# Side-chain swaps in a minibinder against a DUF722 domain-containing protein

The starting design is a 66-residue, three-helix minibinder that rests its first two helices, and the loop between them, against a helical surface of a DUF722 domain-containing protein.

Starting design: QIPPEMRFLGRFYYRLFIRPRYPPPGISRGRRRRMRRFFYPYFRRYFERRGLDFDDELRELERRFQ

Target: MSKRLTKAQFQYIEDELRHYHETKNEMERLRLNVITGSIYREHVDENIGGSSSGGISNQVEQRTLLLDMDQQINRMKQLISAIDKTISNLNDEEKQLIHFRYWDRSKPTWTWIAIKLNMSESTAKRKRKVIVYEVARRLGY

Predicted complex (target, then binder):
Amino acid sequence: MSKRLTKAQFQYIEDELRHYHETKNEMERLRLNVITGSIYREHVDENIGGSSSGGISNQVEQRTLLLDMDQQINRMKQLISAIDKTISNLNDEEKQLIHFRYWDRSKPTWTWIAIKLNMSESTAKRKRKVIVYEVARRLGY
Amino acid sequence: QIPPEMRFLGRFYYRLFIRPRYPPPGISRGRRRRMRRFFYPYFRRYFERRGLDFDDELRELERRFQ
């Protein structure tokens, strides 16, 4: 763990961990890029035949915006995959730590988590940091 | 109660265009603003087809992120 994350990078990964189950479930259920693409195809394709006489630059701009949106969706899929792979390699104790830290609705304190898992607060925070850094490593940070 | 998939789409739009999270995805602030303007009517219409108010969802998200 030779490379330190910035505070903003660390907080970003923690926020994505908090939303992980919601994001994963909705992506699996909805195939997100199909929905976003359907919104576009429905309206962009209807307009191509009617106003394309001088609209080549508008079509190029629209394609660029659509590609940018697709890239954002793919980034989200890559993030979820990185978290999936990180979680799949955790032992039961580490999975409980992540559950209590990010997914338990009671939002337990570090003190409670440490007692529950029979470790010091500093050990729990360090183990959490290692897990966050593993997600970061899989994202290429 | 708003369906979970619509809640997710609202959050996706909000986090991408209104309160962007770090790291930004290599899109300039100007490009992001153009994307926001371009995509807004499509998201609004998508919510309306399902009996939902997109602007209300964005206001609810704003309350949660103060």

Binder F8 and F12 in helix 1 cover a hydrophobic patch that includes target L32, M69, I73 and M76. In helix 2, binder M35, F38 and F39 gather around target L65. Nearby, binder arginines form salt bridges with target D15, E16, E22, E42, E61 and D68.

All structures, and all judgments of whether a swap helps, harms or leaves binding alone, come from computation rather than experiment. Each mutant is built on and compared with the parent, the best design so far. Swapped residues always belong to the binder.

## 1. F12L+P25V+F38M

F12 lies against target M69, I73 and M76, loop residue P25 against target R75, and F38 against target Q62 and L65. Predicted binding is far weaker, and the mutant cannot be placed reliably. Losing the aromatic rings may leave the hydrophobic interface underfilled, though the loop swap could also contribute.

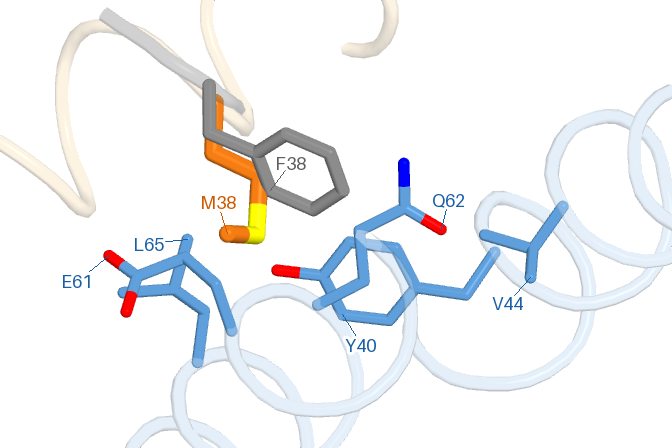
F38M near target V44, Q62 and L65, with the mutant overlaid on the parent's pose, the old side chain gray, the new one orange and target residues blue. In every panel, a dashed line is a polar contact in that particular model; a bond that most other predictions lack is treated as absent in the text.

## 2. R11Y+R19W

In helix 1, R11 touches target H19, forms a salt bridge with target E22 and hydrogen-bonds to target T23. Loop residue R19 has no lasting contact. The pair weakens predicted binding. No dependable pose emerges, so contacts cannot show which swap is responsible.

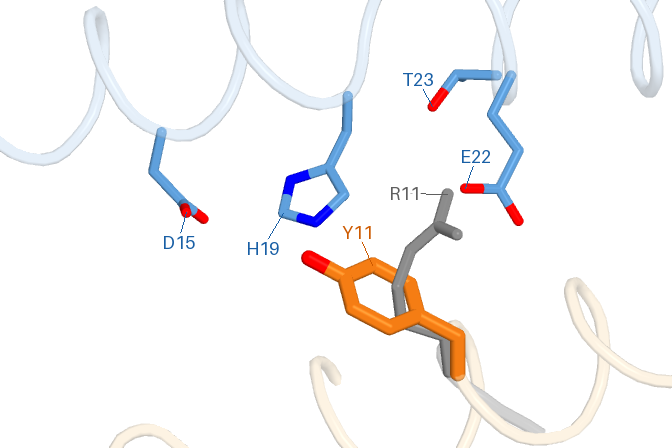
R11Y, overlaid on the parent's pose, beside target H19, E22 and T23.

## 3. L16Q+F17W

At the end of helix 1, L16 and F17 both touch target M69, and L16 also reaches target Q72. This mutant is predicted to bind far more weakly, and its placement is uncertain. A polar amide and a bulkier ring may fit poorly around the target methionine.

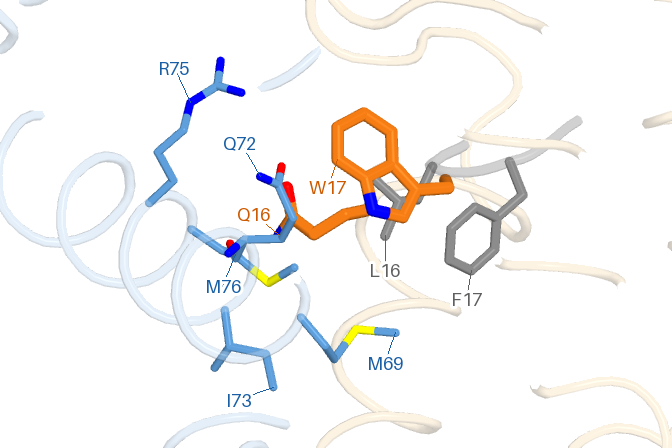
L16Q+F17W, overlaid on the parent's pose, near target M69, Q72 and M76.

## 4. I27L

I27 sits in the loop, against target Q72. With leucine there, predicted binding is stronger, and the mutant becomes the parent. L27 keeps that contact and adds target D68, while binder R45 gains a salt bridge to target E42. Moving the side chain's branch away from the backbone probably improves its fit against the target helix.

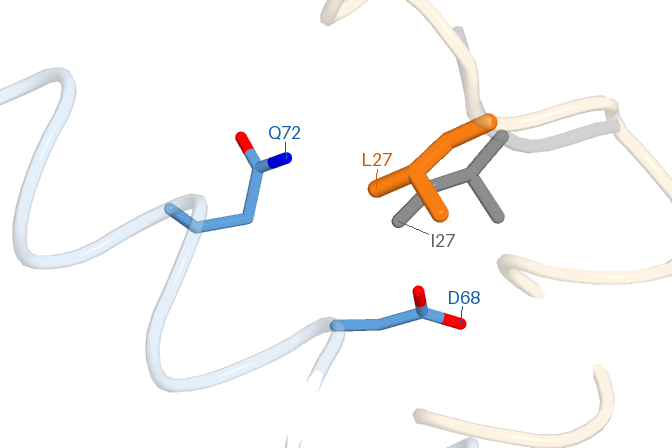
I27L beside target D68 and Q72.

## 5. R11Y+I18Q+R34K

R11 touches target H19 and pairs with target E22, I18 in helix 1 has no regular partner, and R34 in helix 2 pairs with target E61. Predicted binding comes out weaker.

In a shifted pose, Y11 hydrogen-bonds to target T23, Q18 stays free, and K34 keeps the salt bridge while touching target L65. The binder's loop loses contacts with target D15, D68 and R75, which may outweigh the gains.

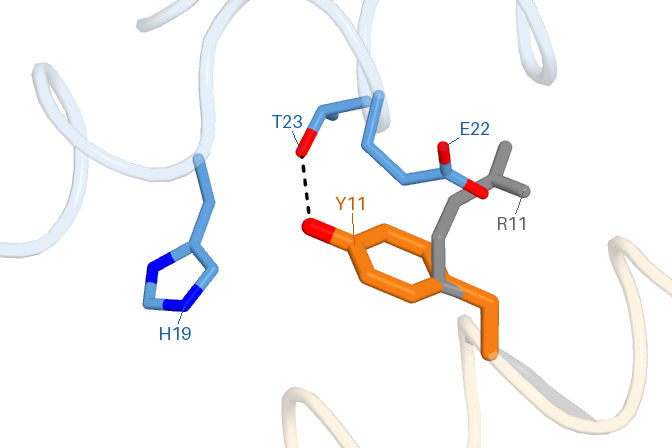
R11Y near target H19, E22 and T23, with the parent overlaid on the new pose.

## 6. E5W+P24D+M35K

E5 in helix 1 rests on target L30, loop residue P24 grazes target Q72 and R75, and M35 nestles among target L65, D68 and M69. The result is much weaker predicted binding, with no trustworthy pose. Lysine may bring charge into a largely nonpolar site, but its effect cannot be separated from the others.

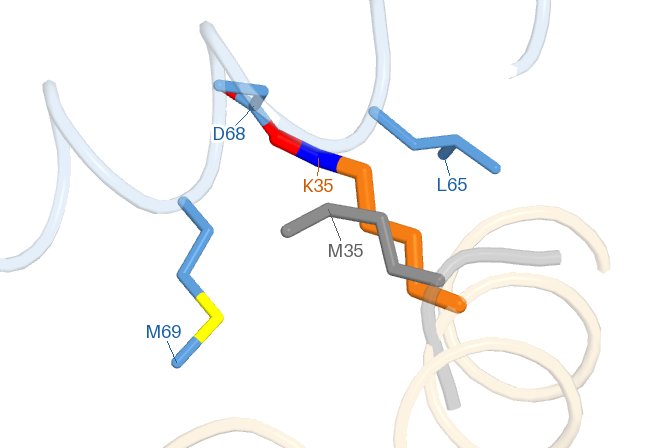
M35K among target L65, D68 and M69.

## 7. R19W

R19, in the loop, makes no consistent contact with the target. Swapping it alone makes predicted binding far weaker. W19 lies against target D15 and E16, but binder F8 loses target M76, and binder R21 and P25 lose contacts too. Fitting the large ring against this acidic patch may disturb more valuable packing.

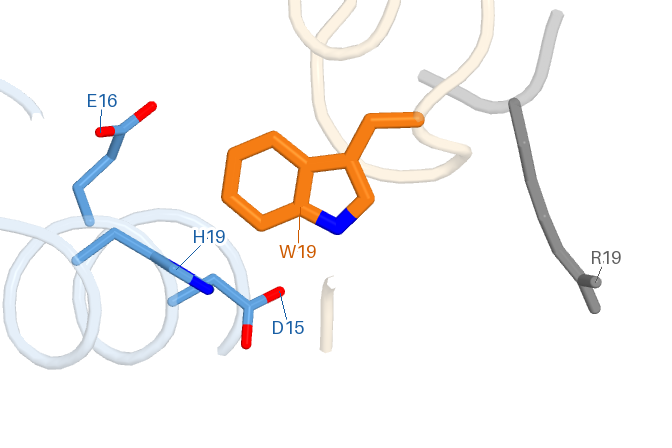
R19W beside target D15, E16 and H19.

## 8. R11Y+R21K+Y42N

R11 meets target H19 and E22, and loop residue R21 touches target D15. Y42 in helix 2 lies along target I39, E42 and H43, hydrogen-bonding to the histidine. Together the swaps strengthen predicted binding, and all are carried forward.

The binder repositions, with Y11 spanning target E22, T23 and E26 and hydrogen-bonding to the threonine. N42 hydrogen-bonds with target H43 and N47, K21 only brushes target D15, and binder R7 gains a salt bridge to target E26. Since R11Y also appears in unsuccessful mutants, the benefit may depend on the combination.

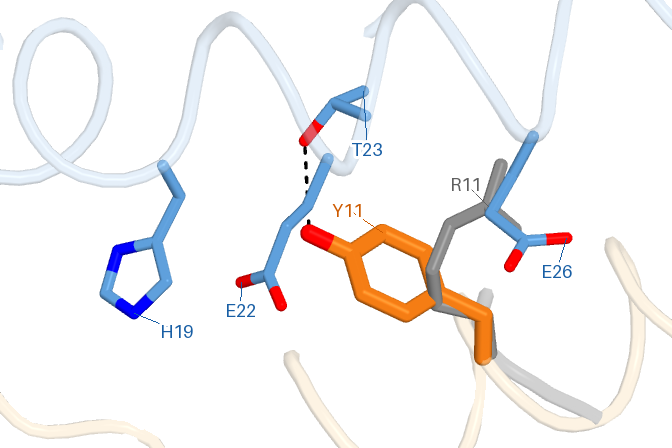
R11Y near target H19, E22, T23 and E26, with the parent overlaid on the new pose.

## 9. G30E+R34K

In helix 2, G30 has no stable contact, and R34 now only skims target E61 and L65. Predicted binding is stronger, making this the new parent.

Neither new residue engages the target more closely, so their contacts do not explain the gain. Elsewhere, binder L9 reaches target Y40, and binder F38 and F39 reach target V44. Glutamate favors helices more than glycine does and might steady helix 2.

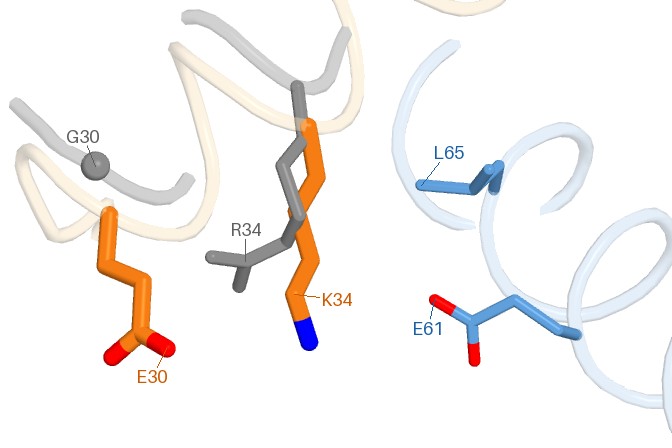
G30E+R34K with target E61 and L65.

## 10. R19W

In the current parent, R19 still lacks a regular target partner. Tryptophan gives weaker predicted binding. The ring touches target D15 and H19, while binder Y46 loses its hydrogen bond to target H43. As in mutant 7, a local gain seems to carry a cost elsewhere.

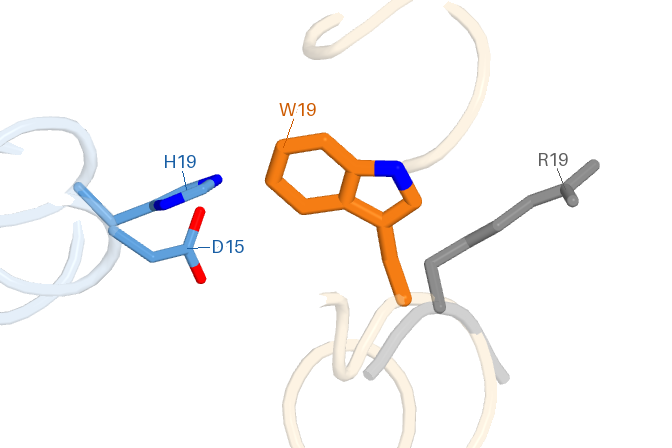
R19W next to target D15 and H19.

## 11. Y11R+R31L

Y11 lies across target E22, T23 and E26, and R31 in helix 2 forms salt bridges with target E61 and D68. Predicted binding becomes far weaker, and the pose is unresolved. Losing the tyrosine's packing and hydrogen bonding, the arginine's charge pairing, or both could account for this.

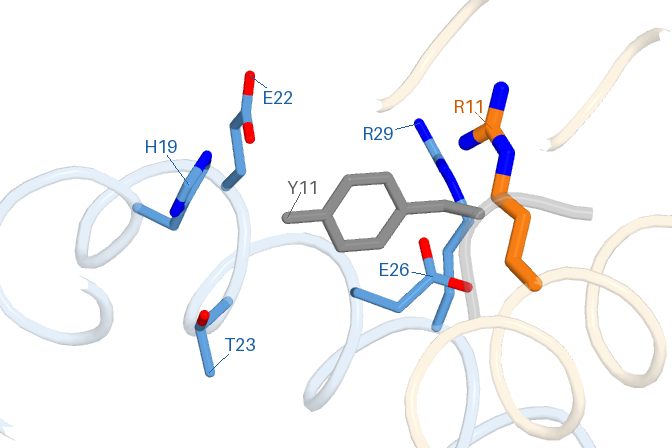
Y11R near target E22, T23, E26 and R29.

## 12. F39I

F39 in helix 2 reaches target V44, L65, L66 and M69. The mutant is expected to bind more weakly. Of those partners, isoleucine keeps only target M69, and binder F17 and Y46 also lose contacts. In this parent, the shorter side chain apparently leaves a gap that nothing offsets.

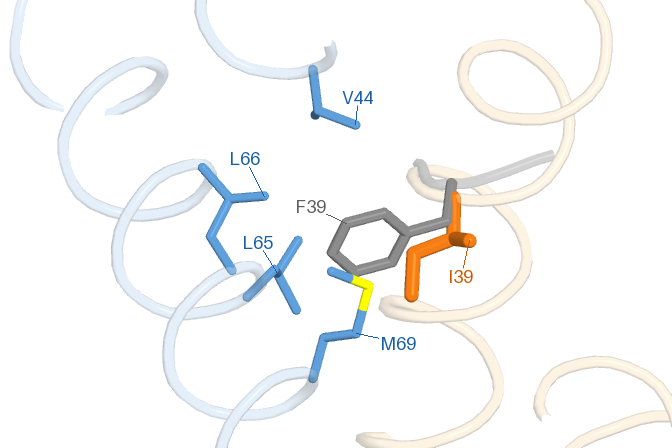
F39I among target V44, L65, L66 and M69.

## 13. R7W+F12I

R7 in helix 1 pairs with target E26, close to the like charge of target R29. F12 sits against target M69, Q72, I73 and M76. Far weaker predicted binding follows, without a credible pose. Any relief of charge repulsion is probably outweighed by losing the salt bridge, the phenyl ring or both.

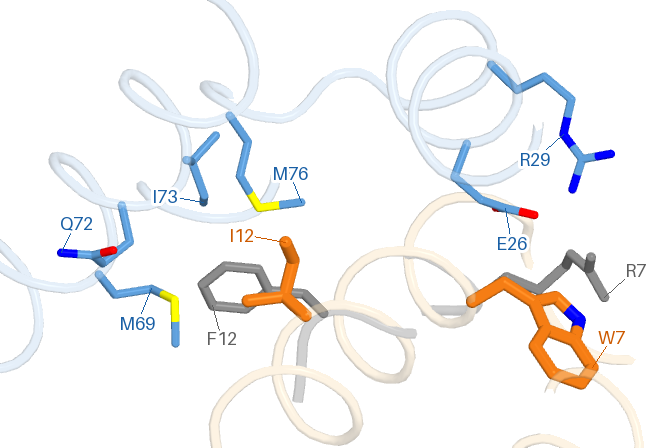
R7W+F12I with target E26, R29, M69, I73 and M76.

## 14. R19W+F39I+N42I

R19 has no lasting contact, F39 touches target V44, L65, L66 and M69, and N42 meets target N47 through packing and a backbone hydrogen bond. Predicted binding is stronger, and these swaps pass into the parent.

W19 grazes target H19, binder I39 touches only target M69, and I42 rests on target H43. Binder E5 and L9 gain target I35, and binder K34 pairs with target E61. R19W and F39I each hurt this same parent alone, so I42 may change how they are accommodated, though N42I is not tested by itself.

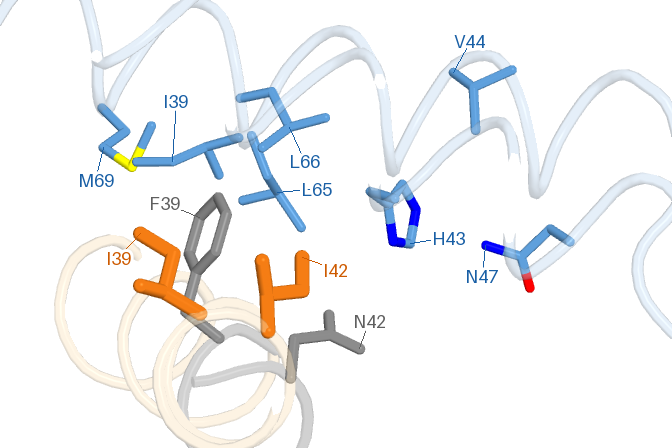
F39I+N42I near target H43, V44, N47 and M69.

## 15. R7H+F12Y+F65D

R7 forms a salt bridge with target E26, F12 touches target M69, Q72 and I73, and F65 in helix 3 covers target H19 and E22. The combination leaves predicted binding much weaker.

Each new residue makes a hydrogen bond: H7 to target E26, Y12 to the backbone of target M69, and D65 to target H19. However, binder F8 loses target I73 and M76. The new bonds probably cannot repay the lost salt bridge and hydrophobic packing.

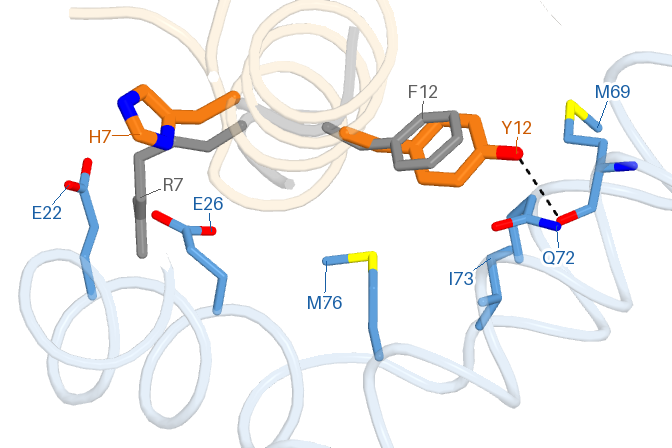
R7H+F12Y with target E26, M69, I73 and M76.

## 16. Y11R+F12M

Y11 hydrogen-bonds to target T23 and touches target E22 and E26, while F12 contacts target M69, Q72 and I73. Modelled binding is far weaker, and no reliable placement is found. Flexible chains may be poor substitutes for these neighboring rings, even where arginine's charge complements the surface.

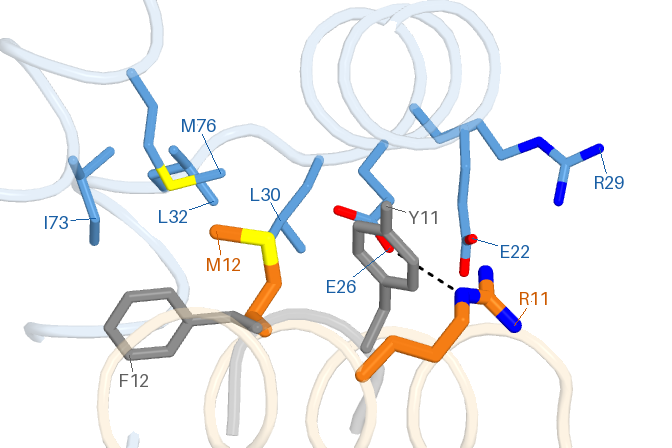
Y11R+F12M near target E22, E26, I73 and M76.

## 17. R31G+R64H

R31 leans on target L65 and pairs with target D68, and R64 in helix 3 bridges target E22 and E26. Here predicted binding is much weaker. G31 has no persistent contact, H64 scarcely reaches target E22, and binder R15 loses its salt bridge to target D15. Reduced charge pairing is a likely cause, and glycine may also loosen helix 2.

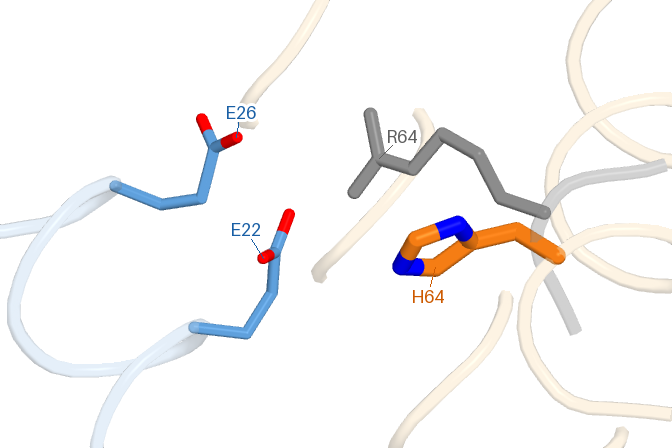
R64H beside target E22 and E26.

## The final design and what the target favors

Mutant 14 is the best design, with far stronger predicted binding than the start. It carries R11Y+R19W+R21K+I27L+G30E+R34K+F39I+Y42I.

Final design: QIPPEMRFLGYFYYRLFIWPKYPPPGLSRERRRKMRRFIYPIFRRYFERRGLDFDDELRELERRFQ

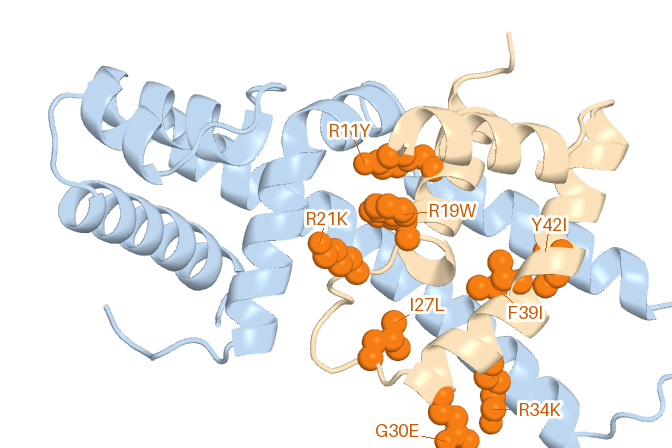
The final complex, with the target pale blue, the binder pale orange and side chains that differ from the start as orange spheres.

The predictions favor a hydrophobic center. Binder F8 and F12 cover the patch around target I73, while binder M35, F38, I39 and F43 surround target L65, L66 and M69. Leucine suits binder position 27, the only improvement traced to a single swap. Tyrosine at binder position 11, combining packing with hydrogen bonding to target T23, is favored in combination with other swaps, as is isoleucine at 42.

Around this center, the predictions favor long, positive side chains facing the target's acids. Binder R7 and R64 meet target E26, binder R15 meets target D15 and E16, and binder R31 and K34 meet target D68 and E61, respectively. Binder R45, R49 and R50 line the patch formed by target E42 and E46.

The predictions argue against replacing binder F12, putting polar residues at binder positions 16, 35 or 65, and removing the arginines at 7, 31 or 64, although each warning rests on mutants with several swaps. R19W and F39I are best avoided singly, and are favored only together with N42I.